# Side-chain swaps in a minibinder against a saposin B-type protein

The target is a saposin B-type domain-containing protein from Percomorphaceae, and the binder is a helical miniprotein of 92 residues.

Target sequence: PATTCAFCIFLVKTLEDLLPKERTEGAVIKLLEEICHILPSTYRNQCEAVVDKFSKTVLDAILSYATPQTICALIHLCKGQEAPLVGQSASSCCH

Starting design: SNFYDRLGSDEMVDAIMDFMIKLYRNDLESGLDLSVDFGEADYLAIMKKIIAKMSSPAKKKRVQKKVNANVKALRRELRKTKKEVEAAKAAQ

Backbone model:
Amino acid sequence: PATTCAFCIFLVKTLEDLLPKERTEGAVIKLLEEICHILPSTYRNQCEAVVDKFSKTVLDAILSYATPQTICALIHLCKGQEAPLVGQSASSCCH
Amino acid sequence: SNFYDRLGSDEMVDAIMDFMIKLYRNDLESGLDLSVDFGEADYLAIMKKIIAKMSSPAKKKRVQKKVNANVKALRRELRKTKKEVEAAKAAQ
Repeated sequence: PATTCAFCIFLVKTLEDLLPKERTEGAVIKLLEEICHILPSTYRNQCEAVVDKFSKTVLDAILSYATPQTICALIHLCKGQEAPLVGQSASSCCH
Repeated sequence: SNFYDRLGSDEMVDAIMDFMIKLYRNDLESGLDLSVDFGEADYLAIMKKIIAKMSSPAKKKRVQKKVNANVKALRRELRKTKKEVEAAKAAQ
């Protein structure tokens, strides 16, 4: 849903801005859970559900400084980028 | 403690506002019940928790002033979003 996308964008952006030098999975998950607990209780369950989808793949993308939109599209919480699929398309960047 | 001080940076205070705008915009576009102050109350609740856990009174005051300025901007954006969504619904 659209609200899941907004949560994902916020979490990734916050994590990228606050990323600790020690980038262990545990430290990152703890950071994300703390962020969820700042939110009003009506959003906390949704926030934690999004955090549960943060896999090793998401962490790798964050370390590569992929945009929050790209990361959240990768794990299917947001609609993809506006760019067309690359299927059979060849030369045009705006396919 | 350092975590909450970093959450009070200008960049993060703005990012939290952007998050609330996106949530409100998504709710309006989904046809959910429109609460005109929903995004503002949630933003203030989030920022209140962050400010309470910050390490120094000087930082708390600075962040509170930034939050107050952002509330004015948030009100403008939510009004604009509501207007855009209502126009889109009238067209379709």

Three binder helices meet the target. On helix 1, Phe3 rests among the target's Leu18, Leu31, Glu34 and Ile35, while Arg6 and Leu7 also touch Leu18. Helix 2 follows the target's first helix, with binder Met12 at Thr14 and Asp17, and binder Phe19 against Ala6, Phe7, Phe10 and Leu39. Helix 3 brings Ile46, Lys49 and Ile50 to the target's Ile38.

All structures here are predictions, and every effect on binding is judged from how those computed interfaces score, with nothing measured. Each step modifies the current lead, the best design up to that point.

## Step 1: Phe3→Tyr

Phe3→Tyr scores far below the starting design. The original ring on helix 1 sits in a mostly greasy patch formed by the target's Leu18, Leu31, Glu34 and Ile35, whereas the tyrosine variant cannot be placed reliably on the target. The added hydroxyl may lack room or a polar partner, though no dependable structure shows this.

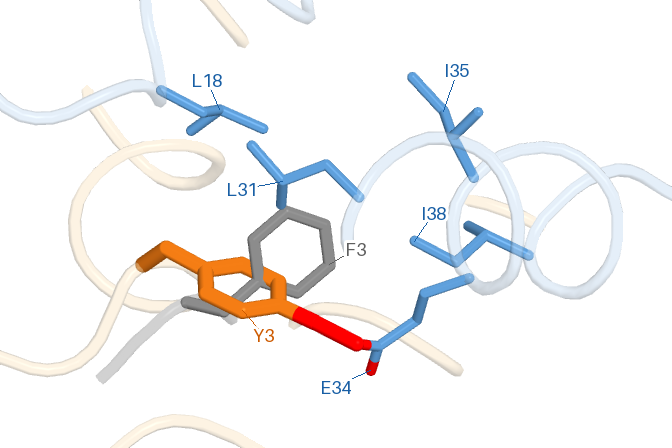
Phe3→Tyr with target Leu18, Leu31, Glu34, Ile35 and Ile38; in close-ups the old side chain is gray, the new one orange and target residues blue. Here and below, any dashes link polar atoms that lie close in one sampled model; only those that persist from model to model count as bonds in the text.

## Step 2: Ser30→Glu

With Ser30→Glu, the modelled interaction is essentially unchanged. Neither side chain at this helix 2 position holds a lasting contact with the target, so the new charge probably faces solvent. Binder Leu23 loses touch with target Thr3 at no evident cost. The starting design remains the current lead.

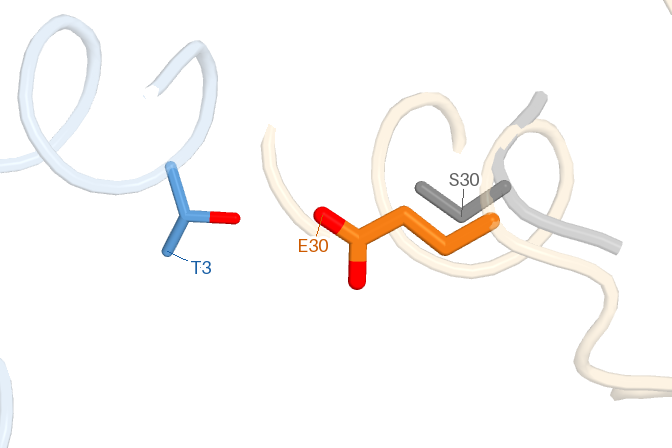
Ser30→Glu and target Thr3, with the old binder superimposed on the new pose.

## Step 3: Leu7→Met

Leu7→Met scores above the starting design and becomes the current lead. Leucine on helix 1 reaches only the target's Leu18, while methionine keeps that contact and adds Thr14. Its longer, unbranched chain plausibly spans the two while staying nonpolar. The gain comes even though binder Met12 loses target Asp17 and binder Leu23 loses target Thr3.

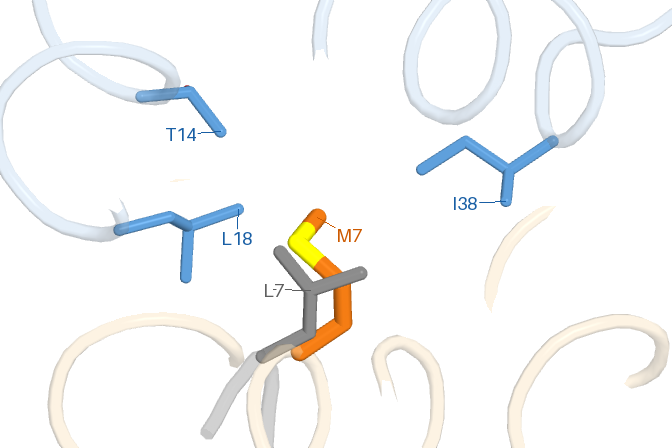
Leu7→Met with target Thr14, Leu18 and Ile38.

## Step 4: Asn26→Gln

The modelled interaction gets weaker with Asn26→Gln. In the current lead, this helix 2 asparagine touches the target's Ala2 and hydrogen-bonds to its backbone. Glutamine does the same and also bonds to the backbone and side chain of target Thr3. The contacts do not explain the decline, and Asn26 stays.

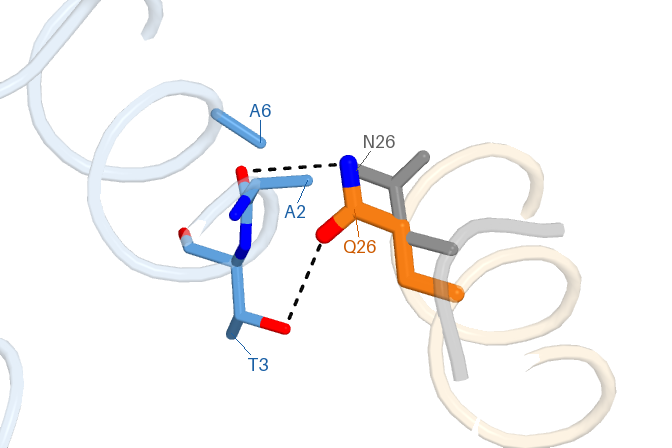
Asn26→Gln with target Ala2, Thr3 and Ala6.

## Step 5: Ile16→Tyr

Ile16→Tyr falls far below the current lead. Both side chains lie against the target's Phe10 from helix 2, but helix 1 rearranges its contacts. Binder Phe3 loses target Ile35 and Ile38, and binder Arg6 leaves target Leu18. New contacts from binder Tyr4 to Glu34 and binder Met7 to Ile38 do not compensate. The bulky ring may disturb how the helices sit together on the target.

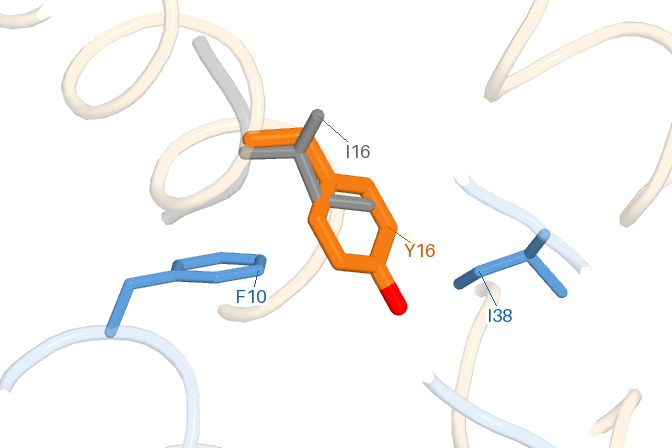
Ile16→Tyr with target Phe10 and Ile38.

## Step 6: Phe19→His

Phe19→His makes the modelled interaction much weaker. Phenylalanine on helix 2 covers the target's Ala6, Phe7 and Phe10. Histidine keeps Phe10 but otherwise meets Lys13 and Thr14, with a hydrogen bond to Asp17, and binder Asn26 loses its bond to target Ala2. This suggests that helix 2 slides along the target once a large hydrophobic ring no longer anchors it.

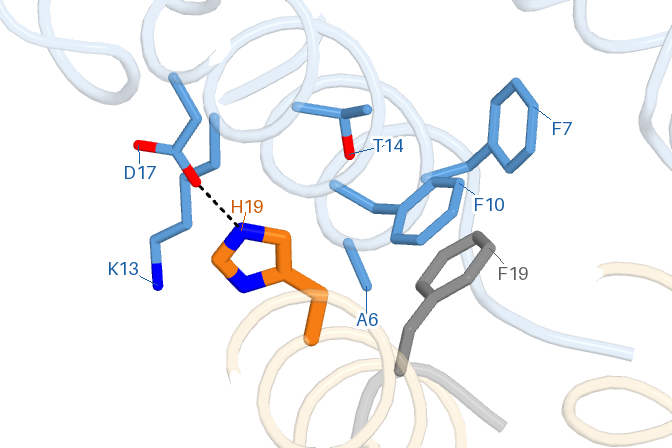
Phe19→His with target Ala6, Phe7, Phe10, Lys13, Thr14 and Asp17.

## Step 7: Arg6→Lys

Arg6→Lys scores below the current lead despite keeping the positive charge. Both helix 1 side chains touch the target's Leu18, but only arginine hydrogen-bonds to its backbone. The broad guanidinium group probably reaches that loop in a way lysine's amine does not.

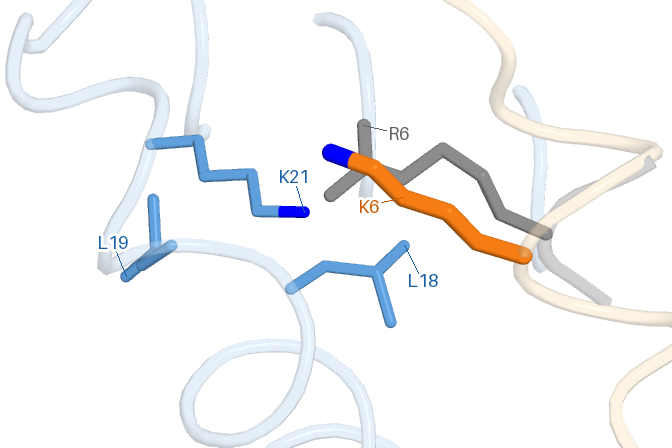
Arg6→Lys with target Leu18, Leu19 and Lys21.

## Step 8: Met7→Ala

After Met7→Ala, the modelled interaction is far weaker. Methionine's contacts with target Thr14 and Leu18 disappear, alanine makes no stable ones, and binder Asn26 loses its bond to target Ala2. Methionine outscores leucine here and far outscores alanine, which suggests that the position rewards nonpolar reach.

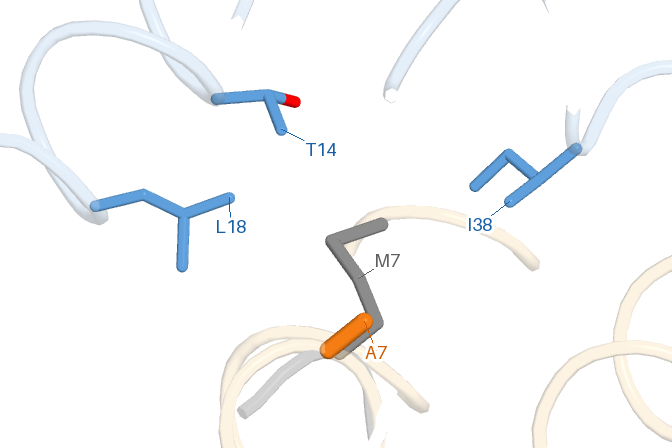
Met7→Ala with target Thr14, Leu18 and Ile38.

## Step 9: Phe3→Leu

Phe3→Leu lands far below the current lead. Leucine retains the target's Leu18, Leu31 and Glu34 but misses Ile35 and Ile38, which the ring reaches in the lead. Binder Met7 trades target Thr14 for Ile38, binder Tyr4 gains a hydrogen bond to Glu34, and binder Asn26 loses its bond to Ala2. Being hydrophobic seems insufficient here without the ring's size and shape.

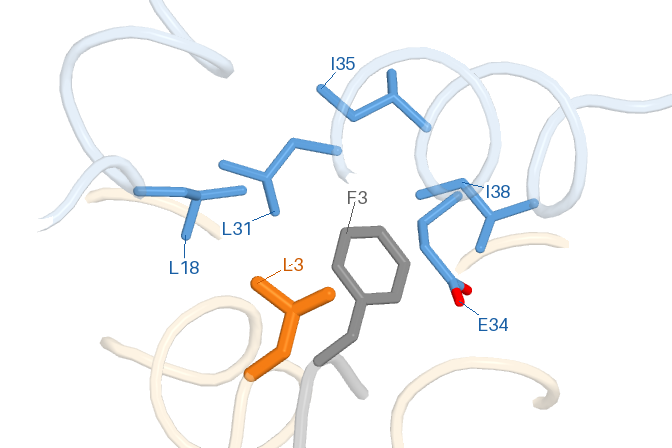
Phe3→Leu with target Leu18, Leu31, Glu34, Ile35 and Ile38.

## Step 10: Ala15→Ile/Asp18→Asn

Ala15→Ile/Asp18→Asn scores about level with the current lead and is not carried forward. On helix 2, alanine only grazes the target's Phe10, while isoleucine settles against Phe10 and Lys13. Binder position 18 stays clear of the target in either form. Binder Ile50 loses target Ile38, which may offset the added packing.

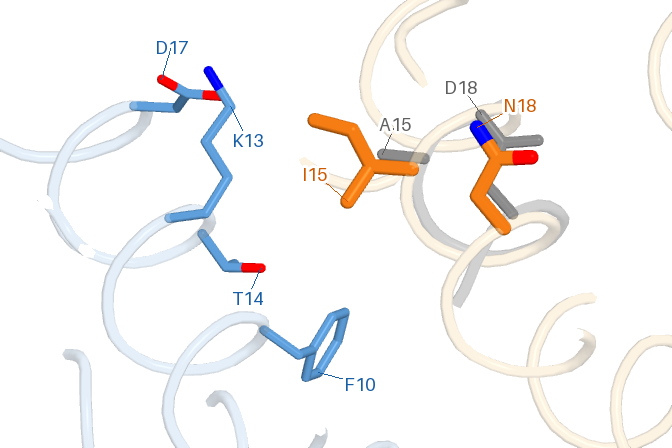
Ala15→Ile/Asp18→Asn with target Phe10, Lys13, Thr14 and Asp17.

## Step 11: Ile50→Phe

Ile50→Phe drops far below the current lead. Isoleucine on helix 3 rests against the target's Ile38, but the phenylalanine variant yields no trustworthy arrangement of the complex. A rigid ring may be too large for a spot that binder Ile46 and Lys49 also occupy.

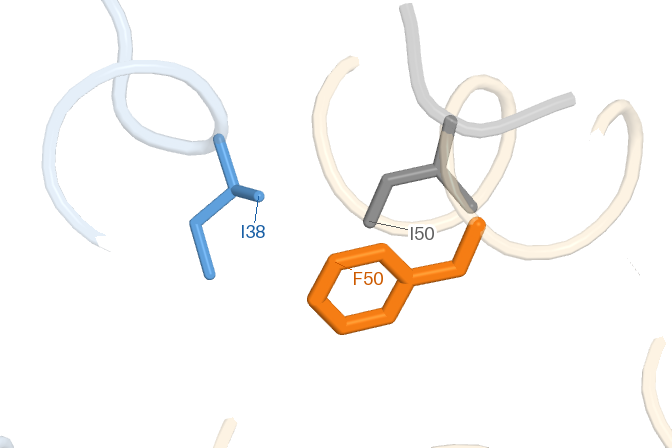
Ile50→Phe with target Ile38.

## Step 12: Phe3→Glu/Leu23→Val/Ile50→Phe

The combination Phe3→Glu/Leu23→Val/Ile50→Phe scores far below the current lead. Its placement on the target is too uncertain to read new contacts. Glutamate would put a negative charge into the greasy patch beside target Glu34, and valine shortens a side chain that touches target Phe7 and Tyr43. However, Ile50→Phe has a similar effect alone, so the other swaps cannot be judged from this step.

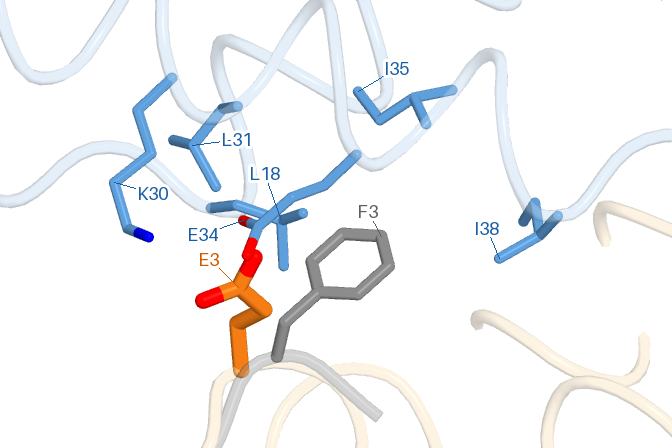
Phe3→Glu with target Leu18, Lys30, Leu31, Glu34, Ile35 and Ile38, the variant superimposed on the earlier design's pose.

## Step 13: Ala45→Ile/Ile46→Ser/Lys49→Phe

Ala45→Ile/Ile46→Ser/Lys49→Phe weakens the modelled interaction. On helix 3, Ile45 gains a contact with target Pro40. Ser46 exchanges packing against target Ile38, Leu39 and Pro40 for a hydrogen bond to the Ile38 backbone. Phe49 still touches Ile38 and removes a positive charge near target Arg44, but gives up lysine's bond to the target's His37 backbone. Binder Met12 also loses target Thr14. The missing bulk of Ile46 is a plausible cause, though no swap is tested alone.

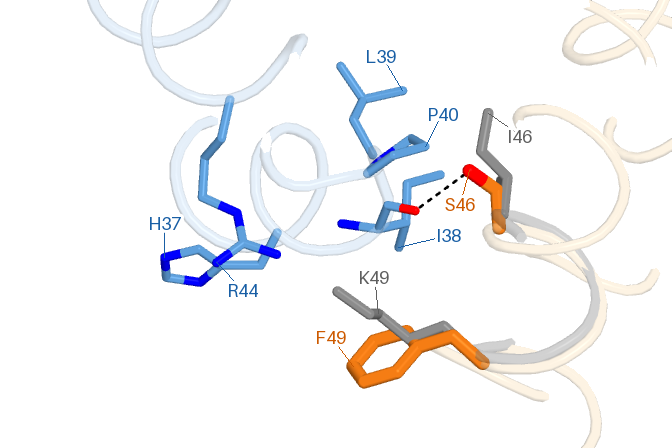
Lys49→Phe and Ile46→Ser with target His37, Ile38, Leu39, Pro40 and Arg44.

## Step 14: Ala15→Ile/Met20→Phe/Asn26→Ile

The modelled interaction gets stronger with Ala15→Ile/Met20→Phe/Asn26→Ile, and this variant becomes the current lead. Along helix 2, Ile15 again meets target Phe10 and Lys13, and Phe20 reaches target Tyr43 where methionine has no consistent contact. Ile26 touches target Ala2 without asparagine's hydrogen bond. Binder Met12 regains target Asp17, and binder Lys49 bonds to the target's Ile38 backbone.

A broader nonpolar face may explain the gain, but the credit belongs to the group. Ile15 also appears in step 10, where the score holds level.

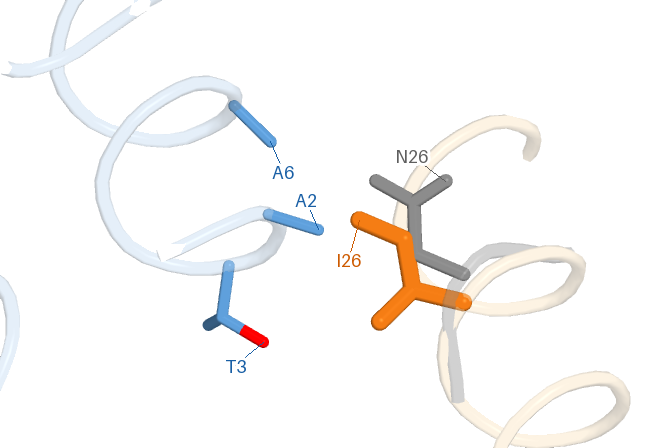
Asn26→Ile with target Ala2, Thr3 and Ala6.

## Step 15: Glu11→Arg/Met12→Leu

Glu11→Arg/Met12→Leu scores above the current lead and replaces it. Glutamate on helix 2 sits close to the like-charged target Asp17, and arginine turns that repulsion into a salt bridge. Leucine keeps methionine's contacts with target Thr14 and Asp17 and adds Leu18. Both changes suit this surface chemically, and their contributions cannot be separated.

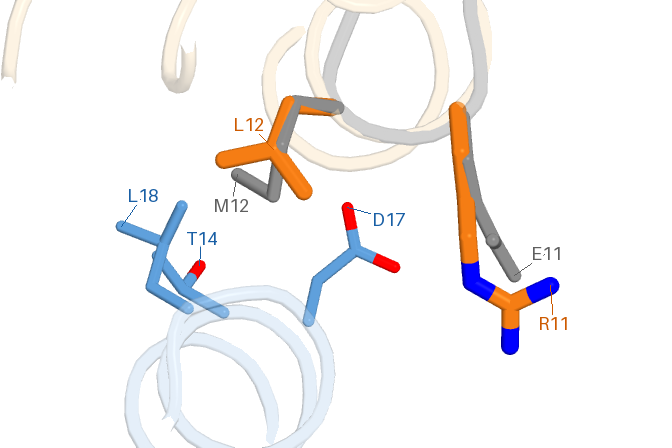
Glu11→Arg/Met12→Leu with target Thr14, Asp17 and Leu18.

## Step 16: Leu12→Lys/Phe19→Val

With Leu12→Lys/Phe19→Val, the modelled interaction gets much weaker. The binder shifts on the target. Lys12 leaves target Thr14 and Asp17, touching Leu18 and bonding to its backbone, while binder Arg6 loses that same residue. Val19 meets target Phe10 and Thr14 but abandons Ala6, Phe7 and Leu39, and binder Phe3 loses Ile35. The drift resembles that of Phe19→His and fits an anchoring role for the ring, although the lysine may contribute.

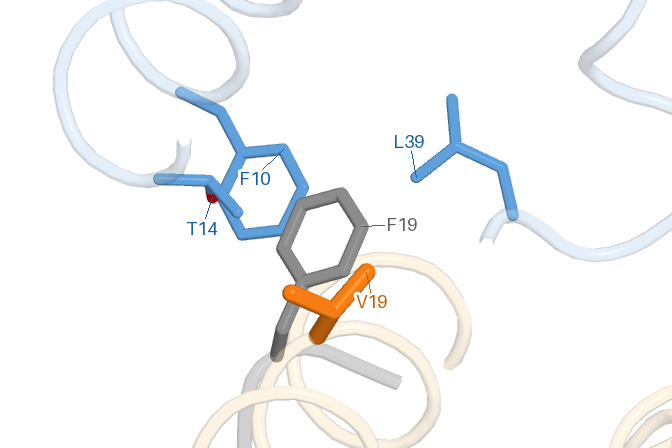
Phe19→Val with target Phe10, Thr14 and Leu39, the old binder superimposed on the new pose.

## Step 17: Phe3→His

Phe3→His scores far below the current lead. Histidine keeps the target's Leu31 and picks up Pro20, but leaves Glu34, Ile35 and Ile38. Binder Arg6 loses its backbone bond to target Leu18, Met7 loses Thr14, and Leu12 loses Asp17. A new salt bridge from binder Lys53 to target Glu34 does not make up for this. The smaller, polar ring appears poorly suited to the patch.

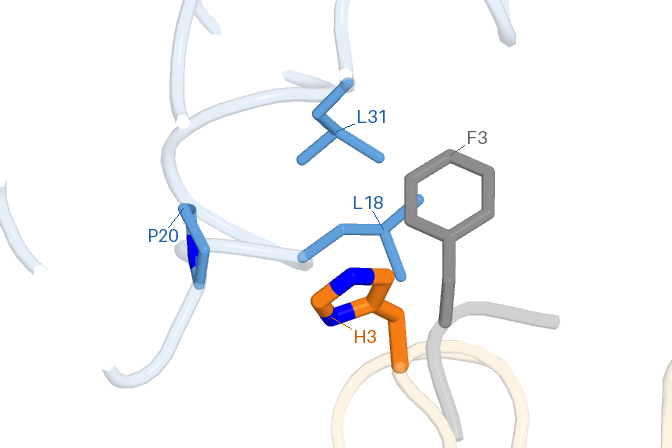
Phe3→His with target Leu18, Pro20 and Leu31, the old binder superimposed on the new pose.

## What the predictions favor against this target

The best design is the one from step 15, which carries Leu7→Met/Glu11→Arg/Met12→Leu/Ala15→Ile/Met20→Phe/Asn26→Ile. It scores far above the start, and its interface is predicted with confidence.

Final design: SNFYDRMGSDRLVDIIMDFFIKLYRIDLESGLDLSVDFGEADYLAIMKKIIAKMSSPAKKKRVQKKVNANVKALRRELRKTKKEVEAAKAAQ

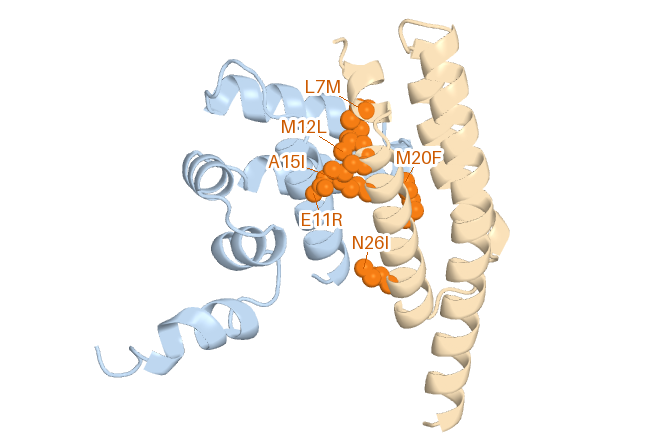
The whole final complex, with the target pale blue, the binder pale orange and side chains that differ from the start as orange spheres.

The predictions favor a mostly hydrophobic face built around two binder phenylalanines. Phe3 fits among the target's Leu31, Glu34, Ile35 and Ile38, while Phe19 covers its Ala6, Phe7, Phe10 and Leu39. Every variant that replaces either ring scores far lower.

Around these anchors, the models prefer methionine at binder position 7 to span target Thr14 and Leu18. They prefer isoleucine to an aromatic ring at position 16, against target Phe10, and at position 50, against target Ile38. Binder Ile46 is probably worth keeping over the target's Ile38, Leu39 and Pro40. Nonpolar side chains at binder positions 12, 15, 20 and 26 are supported only in combination.

The favored polar contacts are specific: binder Arg6 to the target's Leu18 backbone and, as part of a paired swap, binder Arg11 to target Asp17. The predictions argue against shrinking the anchors or making them polar, shortening position 7, and crowding positions 16 or 50. They also caution against counting on extra hydrogen bonds, which appear in several variants that score lower.